A protein surface that sets a β-strand edge beside a helix poses a mixed chemical problem. The strand offers backbone groups that need precisely aligned hydrogen-bond partners, while the helix presents nonpolar side chains among charged ones that are costly to strip of water. The target here, an acetyltransferase from Neisseria (possibly one domain of it), has such a site, and the binder is a nanobody.

Target sequence: MHEVIHYPERRRFQIDINGLEAGYISYTEHNGSWDVDHTEVSPNFRNQGIARMLVDALTAYAEAHGIPLTASCDYAARFIG

Starting nanobody: EVQLVESGGGVVQPGGSLRLSCAASGFSFPIYVMYWYRQAAGIERELIASIAYNGKTDYVDSVKGRFTISRDNSENTMYLQMNSLRAEDTGLYYCAALAPGENGRRFYAYWGQGTLVTVSS

Computed backbone of the complex, before any changes:
């Protein structure tokens, strides 16, 4: 079971695989906008496509809520903008 | 029960074409993004194309101009039209999907079992 969970209190979306934290994507919030600043995938879960799913979950949420995005994180910047 | 089922794989000569399908069933909400991944022997699985519910697409450079992803939201089905196939396109092609959970705070990732594409002369 792969789950991506938004933790607004920690300003991150976290992906869990079978109940284990496998990675997260984080943002900072400025005047109703988000800047995506970090993407991290645990070494044990690299190259399973989960980094892209983190970006897409964050993007889908932001689109649904009218939140403008920028990305200072190199990985996320490839897909945001 | 949520399922993703790929079909359309087969053997084709270089320069040929194939059309893959991914039928999604059992989802209670619209699927935000659907993906095609491929895995060649001895290589880790790689994302090759994605399509969002609103139709926005993305491709890796190695397939741009040759592959076209599409989806039919009314049938919850995604397609990959593969043209100008090369030997390096040989691999197991997986469908994947990202969908929301019950309370909008969670998203779930689902994977199909894969369909084999072999490009050989």
């Amino acid at each position: 079971m792969h789950e991506v969970i938004h933790y607004p209190e920690r300003r991150r979306f976290q992906i869990d695989i079978n109940g284990l934290e496998a990675g997260y994507i984080s943002y900072t919030e400025h005047n109703g906008s988000w800047d995506v600043d970090h993407t991290e995938v645990s070494p044990n879960f690299r190259n399973q496509g989960i980094a892209r799913m983190l970006v897409d979950a964050l993007t889908a949420y932001a689109e649904a809520h009218g939140i403008p995005l920028t990305a200072s994180c190199d990985y996320a910047a490839r897909f945001i903008g | 029960e949520v399922q993703l089922v790929e079909s359309g794989g087969g053997v084709v000569q270089p320069g040929g074409s194939l059309r893959l399908s991914c039928a999604a069933s059992g989802f209670s909400f619209p699927i935000y993004v659907m993906y095609w991944y491929r895995q060649a022997a001895g290589i880790e699985r790689e994302l090759i194309a994605s399509i969002a519910y609103n139709g926005k697409t993305d491709y890796v450079d190695s397939v741009k101009g040759r592959f076209t992803i599409s989806r039919d939201n009314s049938e919850n089905t995604m397609y990959l039209q593969m043209n100008s196939l090369r030997a390096e396109d040989t691999g197991l092609y997986y469908c994947a999907a990202l969908a929301p959970g019950e309370n909008g705070r969670r998203f779930y990732a689902y994977w199909g079992q894969g369909t084999l594409v072999t490009v050989s002369s």

Every structure and binding outcome below comes from computation, and none from experiment. Residues are numbered sequentially along each chain, without an antibody numbering scheme. All substitutions are in the binder, and each variant is built on and compared with the running best, initially the starting nanobody.

## Position 98 in CDR3

The substitution p.Leu98Ile underperforms in silico and is not kept. Binder Leu98 rests against Asp56 and Ala57 of the target helix. Isoleucine keeps Ala57 but trades Asp56 for Met53, while binder Phe107 picks up target Tyr61. The contacts alone do not explain the decline. Since the two isomers are similarly nonpolar, the likely cause is shape, as isoleucine branches closer to the backbone.

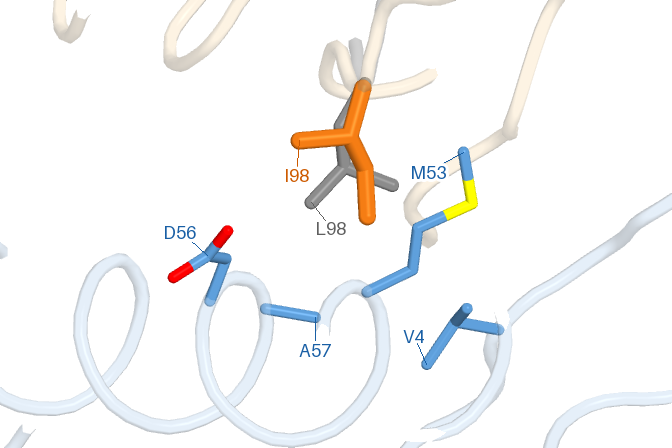
The p.Leu98Ile site, with the old side chain in gray, the new one in orange, and target Val4, Met53, Asp56 and Ala57 in blue. The close-ups each come from a single predicted structure, whose polar contacts are dashed; the description keeps to bonds found in a majority of the models.

## Positions 32 and 53

The variant p.Tyr32Ser/p.Tyr53Phe is predicted to bind more tightly and becomes the running best. In CDR1, Tyr32 lies against target Ala60, whereas serine has no lasting partner. In CDR2, Tyr53 has no stable contact, and phenylalanine just grazes target Glu63. Binder Leu98 also gains target Met53. Removing a bulky ring and a hydroxyl may let the loops settle better on the helix, but neither substitution can be credited alone.

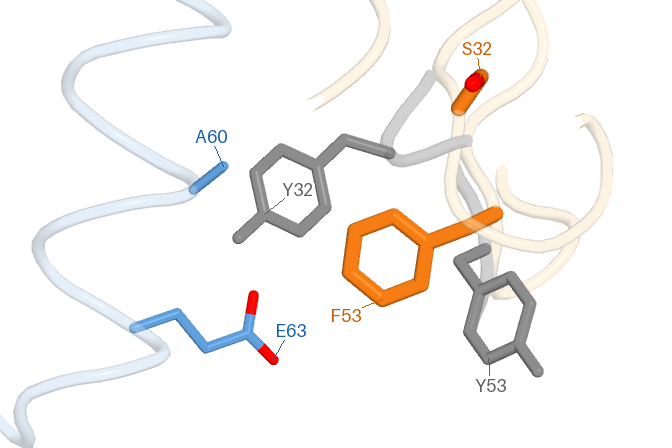
The p.Tyr32Ser/p.Tyr53Phe sites with target Ala60 and Glu63.

## Position 35 in CDR1

With p.Tyr35Asn, predicted binding is far weaker, so tyrosine stays. Binder Tyr35 lies against target Met53 and Asp56 and hydrogen-bonds to the latter. Asparagine can also donate hydrogen bonds, but it is much shorter and scarcely reaches Asp56. Binder framework residues Tyr37 and Glu44 lose contacts with target Gly49 and Asn47, respectively, and new CDR2 contacts do not compensate. The position appears to need reach as well as polarity.

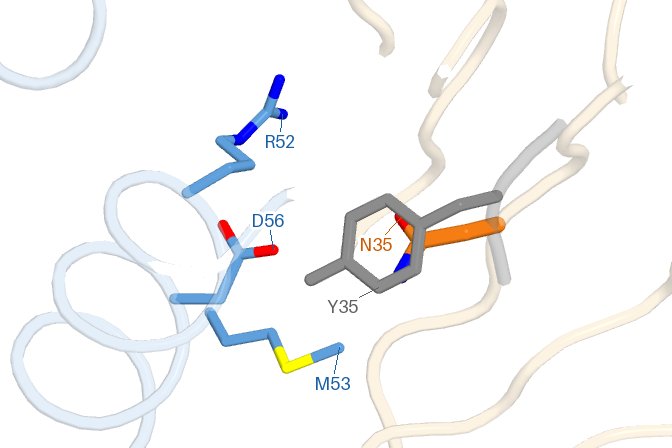
The p.Tyr35Asn site with target Arg52, Met53 and Asp56.

## Position 109 in CDR3

Predicted affinity is about the same after p.Ala109Gln, which is not carried forward. Both residues pair with the backbone of target His2 and contact His2 and Met53. Glutamine adds a side-chain hydrogen bond to His2, and CDR2 gains contacts, but binder Tyr35 loses target Met53 and binder Tyr37 loses target Gly49. The gains and losses plausibly cancel.

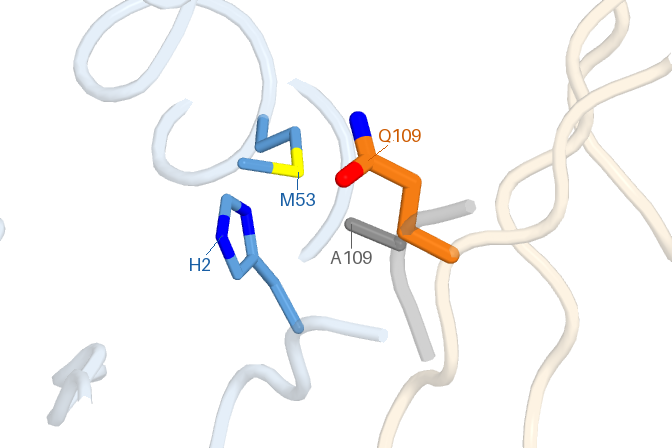
The p.Ala109Gln site with target His2 and Met53.

## Position 104 in CDR3

The variant p.Gly104Tyr outperforms the running best in silico and replaces it. Glycine only brushes target Tyr61, whereas the new ring spreads over target Ala60, Tyr61 and Ala64. Alanines leave a low, nonpolar patch on a helix, and covering it with an aromatic ring probably accounts for the gain. Elsewhere, binder Phe53 and Phe107 gain contact with target Glu63 and Val4, respectively, although binder Tyr37 loses its hydrogen bond to the backbone of target Gly49.

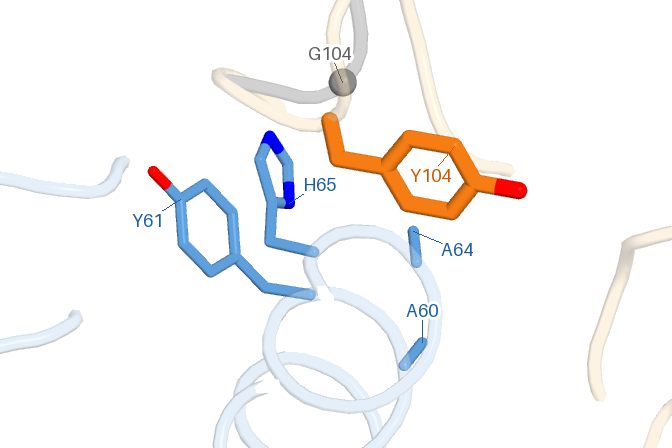
The p.Gly104Tyr site with target Ala60, Tyr61, Ala64 and His65.

## Positions 58 and 105

Together, p.Asp58Glu/p.Arg105Tyr are expected to reduce affinity, and both are dropped. Binder Asp58 forms a salt bridge with target Arg52. The longer glutamate still touches Arg52 and reaches target Phe79, but the bridge is gone, so conserving charge does not guarantee conserving geometry. At binder position 105, tyrosine keeps the backbone hydrogen bond to target His6 while removing a positive charge. Either substitution, or both, could be responsible.

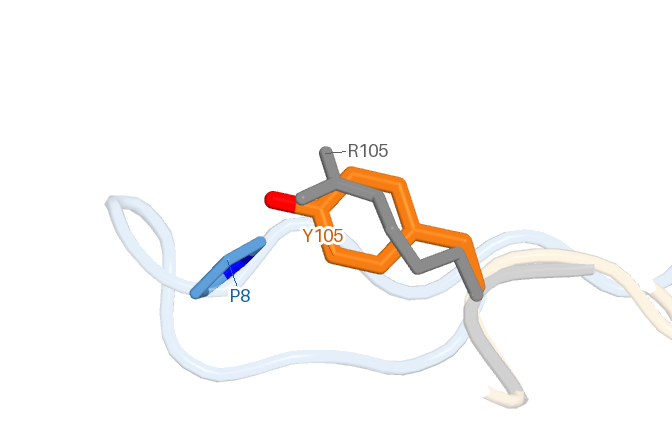
The p.Arg105Tyr site with target Pro8.

## Position 33 in CDR1

The substitution p.Val33Ser is expected to enhance affinity and joins the running best. Valine and serine both sit against target Asp56, and a small polar group is plausibly a better neighbor for a carboxylate than a branched hydrocarbon.

The surroundings shift too. Binder Tyr37, Ser50 and Phe53 gain contact with target Gln48, Arg52 and Thr59, respectively. Target Arg52 loses its contact with binder Leu47 and its salt bridge to binder Asp58, and target Asp56 parts from binder Leu98. That particular salt bridge is evidently dispensable here, and the benefit may lie partly in the wider rearrangement.

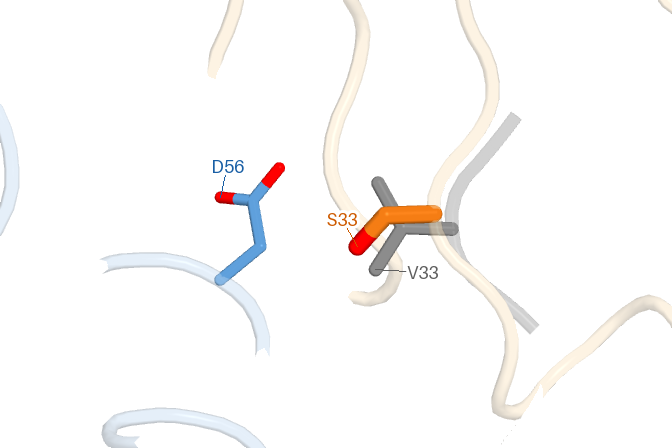
The p.Val33Ser site with target Asp56.

## Position 103 in CDR3

The variant p.Asn103Arg performs on a par with the running best in silico and is not adopted. Asparagine and arginine alike make only glancing contact with target Tyr61 and His65. The added length and charge find no new partner, which suggests that this side chain mostly faces solvent.

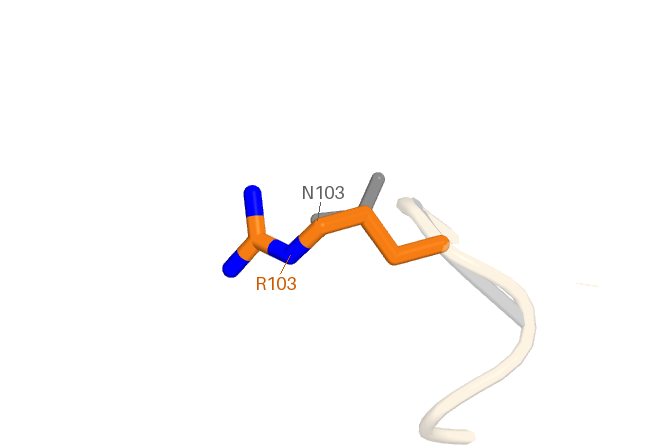
The p.Asn103Arg site, with no target residue near enough to be drawn.

## Position 52 in CDR2

A binder carrying p.Ala52Lys is predicted to bind more weakly, so alanine is retained. Binder Ala52 lies at the fringe of target Arg52 and Asp56. Lysine forms a salt bridge with Asp56 and hydrogen-bonds to target Thr59 and the backbone of target Phe79.

Some earlier contacts return, including the bridge from binder Asp58 to target Arg52. However, binder Ser33 loses target Asp56, and binder Ser50 and Lys56 lose interactions with target Arg52. Desolvating a long charged side chain and displacing its neighbors may cost more than the new bonds repay.

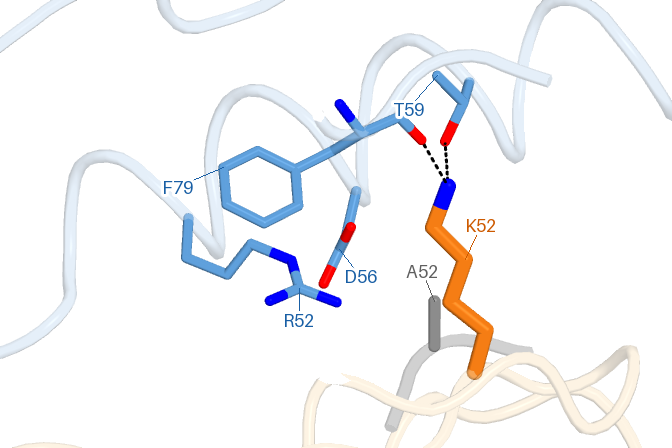
The p.Ala52Lys site with target Arg52, Asp56, Thr59 and Phe79.

## Position 107 in CDR3

In silico, p.Phe107Pro underperforms, and the running best stands. Binder Phe107 spans both parts of the site, pairing with the backbone of target Val4 while its side chain meets Val4 on the strand and Ala57 and Ala60 on the helix. Proline keeps the Val4 interactions, including the backbone hydrogen bond, in which it can only be the acceptor. It no longer reaches the helix, a loss that probably outweighs a new contact between binder Ala109 and target Met53.

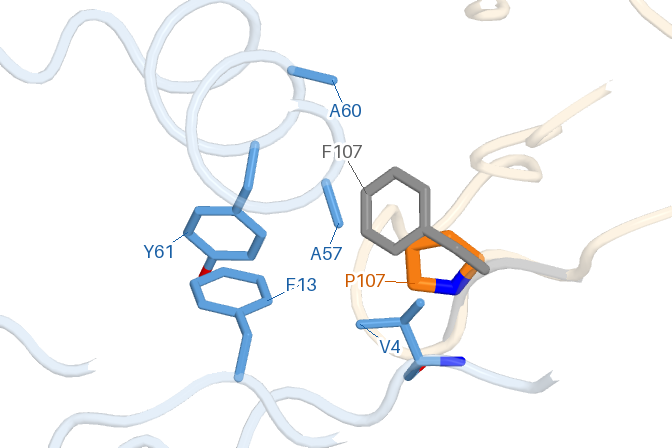
The p.Phe107Pro site with target Val4, Phe13, Ala57, Ala60 and Tyr61.

## Threonine at position 103

The substitution p.Asn103Thr leaves predicted binding essentially unchanged, and asparagine stays. Threonine skims target Tyr61 and His65 just as asparagine does. With an amide, a long cation and a small alcohol all behaving alike, this position seems to contribute little to the interface.

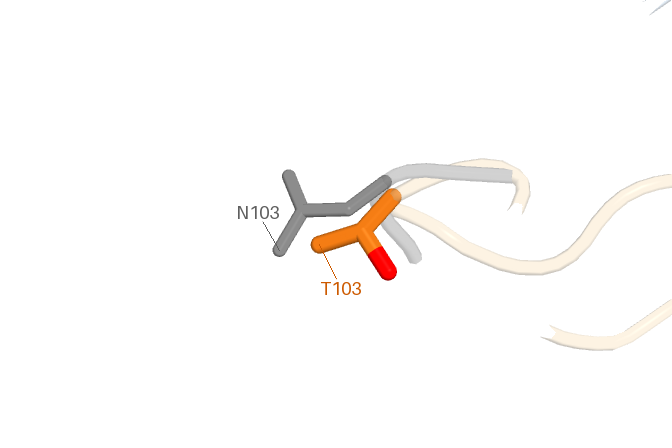
The p.Asn103Thr site, with no target residue within drawing range.

## Histidine at position 105

No clear change in affinity is expected from p.Arg105His, and it is not kept. Both residues hydrogen-bond to target His6 from backbone to backbone, an interaction that needs no particular side chain. This hints that position 58 was the liability in p.Asp58Glu/p.Arg105Tyr, but tolerance of histidine does not establish tolerance of tyrosine.

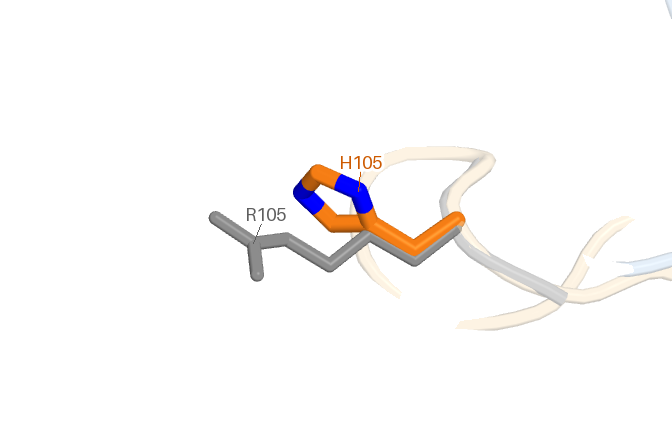
The p.Arg105His site, with no target residue close enough to appear.

## Valine at position 35

Weaker binding is predicted for p.Tyr35Val, which is set aside. Valine makes no persistent contact with the target, giving up both the packing against Met53 and the hydrogen bond to Asp56. A short polar residue and a short nonpolar one have now each underperformed here, supporting the inference that tyrosine's length and terminal hydroxyl suit this position.

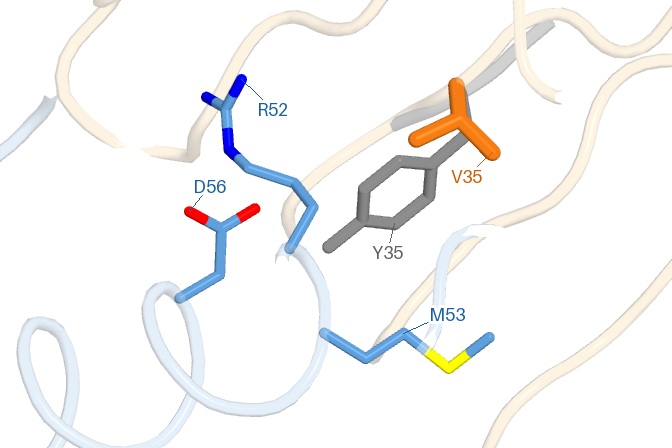
The p.Tyr35Val site with target Arg52, Met53 and Asp56.

## Tyrosine at position 98

The variant p.Leu98Tyr underperforms by a wide margin in silico, and leucine remains. In the running best, Leu98 nestles against target Met53 and Ala57. Tyrosine keeps Met53 but leaves Ala57 and extends to the target strand, touching Val4 and hydrogen-bonding to the backbone of His2. Binder Ala109 and Trp111 both lose their packing against His2, as if the ring crowds them away. Taken with the isoleucine result, this suggests a space sensitive to both size and branching.

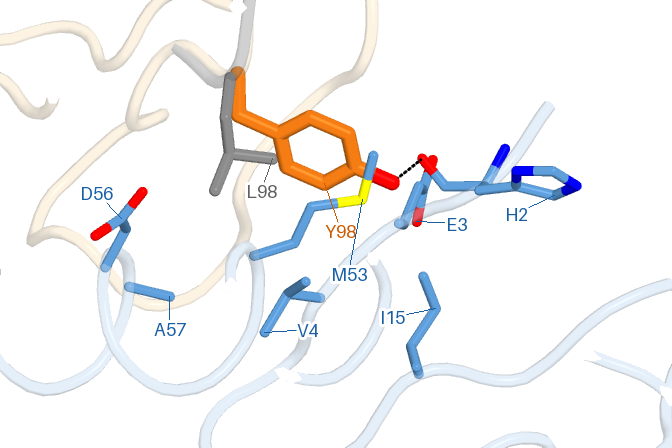
The p.Leu98Tyr site with target His2, Glu3, Val4, Ile15, Met53, Asp56 and Ala57.

## Positions 53 and 57

The pair p.Phe53Tyr/p.Thr57Ala roughly matches the running best in silico and is not carried forward. Tyrosine preserves the ring's contacts with target Thr59, Ala60 and Glu63, and adds hydrogen bonds to Glu63 and the Thr59 backbone. Binder position 57 hardly meets target Arg52 with either side chain, and binder Leu98 loses target Ala57. The new hydrogen bonds may merely replace bonds to water, though opposing effects of the two substitutions cannot be excluded.

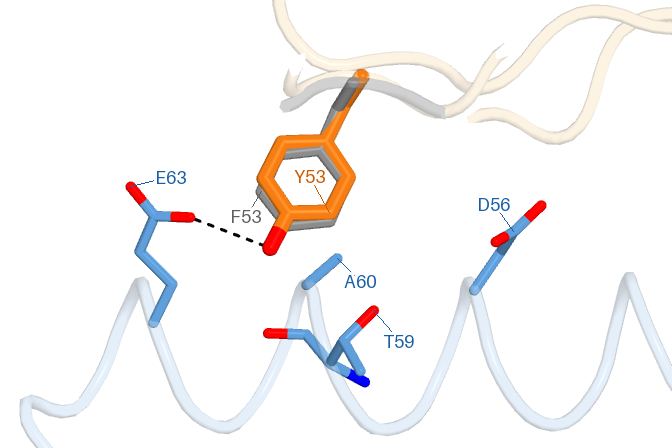
The p.Phe53Tyr site with target Asp56, Thr59, Ala60 and Glu63.

## Positions 50 and 108

Predicted affinity holds about level with p.Ser50Thr/p.Tyr108Val, so the running best is unchanged. Threonine stays against target Arg52 but lacks serine's hydrogen bond to it. Valine gives up tyrosine's contact with target Glu3 and only grazes target Met1 and His2. Binder Arg106 loses target Ile5, while binder Ala109 gains target Met53. The lost interactions appear to be either minor or compensated.

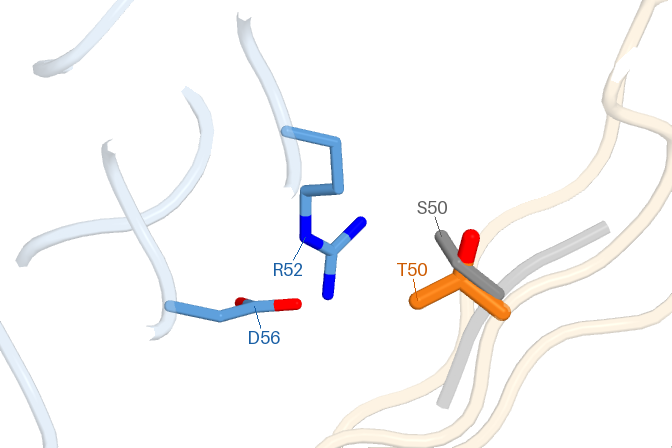
The p.Ser50Thr site with target Arg52 and Asp56.

## The resulting design

The overall best carries p.Tyr32Ser/p.Val33Ser/p.Tyr53Phe/p.Gly104Tyr. It far outperforms the starting nanobody in silico, and its interface is predicted with confidence.

Final sequence: EVQLVESGGGVVQPGGSLRLSCAASGFSFPISSMYWYRQAAGIERELIASIAFNGKTDYVDSVKGRFTISRDNSENTMYLQMNSLRAEDTGLYYCAALAPGENYRRFYAYWGQGTLVTVSS

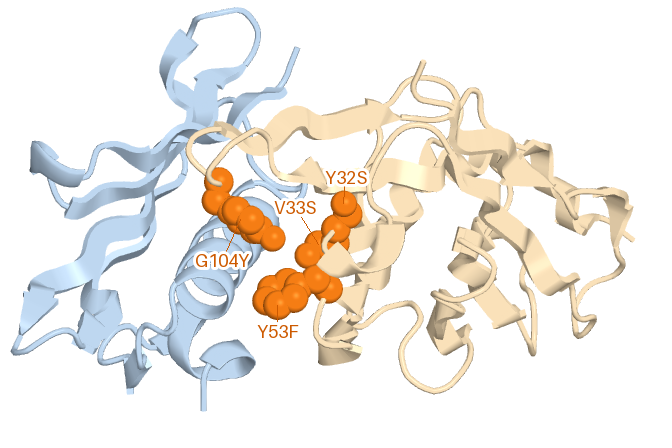
The whole final complex, with the target in pale blue, the binder in pale orange and the side chains that differ from the start as orange spheres.

## What this target asks of a binder

The predictions favor a binder that pairs with the strand edge and covers the adjacent helix. Along the strand, binder positions 105, 107 and 109 form backbone hydrogen bonds with target His6, Val4 and His2, and binder Arg106 forms a salt bridge with target Glu3. Side chains at binder positions 105 and 109 have some latitude, as does peripheral position 103, but 107 is best served by a ring that also reaches the helix.

On the helix, the favored binder residues are leucine at 98 against target Met53 and Ala57, tyrosine at 104 over target Ala60, Tyr61 and Ala64, and tyrosine at 35 reaching target Met53 and Asp56. Small binder residues are preferred beside that aspartate, with serine at 33 and alanine at 52. An aromatic ring at binder position 53 covers target Thr59, Ala60 and Glu63, although phenylalanine's predicted benefit is seen only together with serine at 32.

The predictions argue against shortening binder residue 35, enlarging or rebranching 98, placing proline at 107 or lysine at 52, and combining glutamate at 58 with tyrosine at 105. They favor close fit over added hydrogen bonds or salt bridges that disturb neighboring contacts.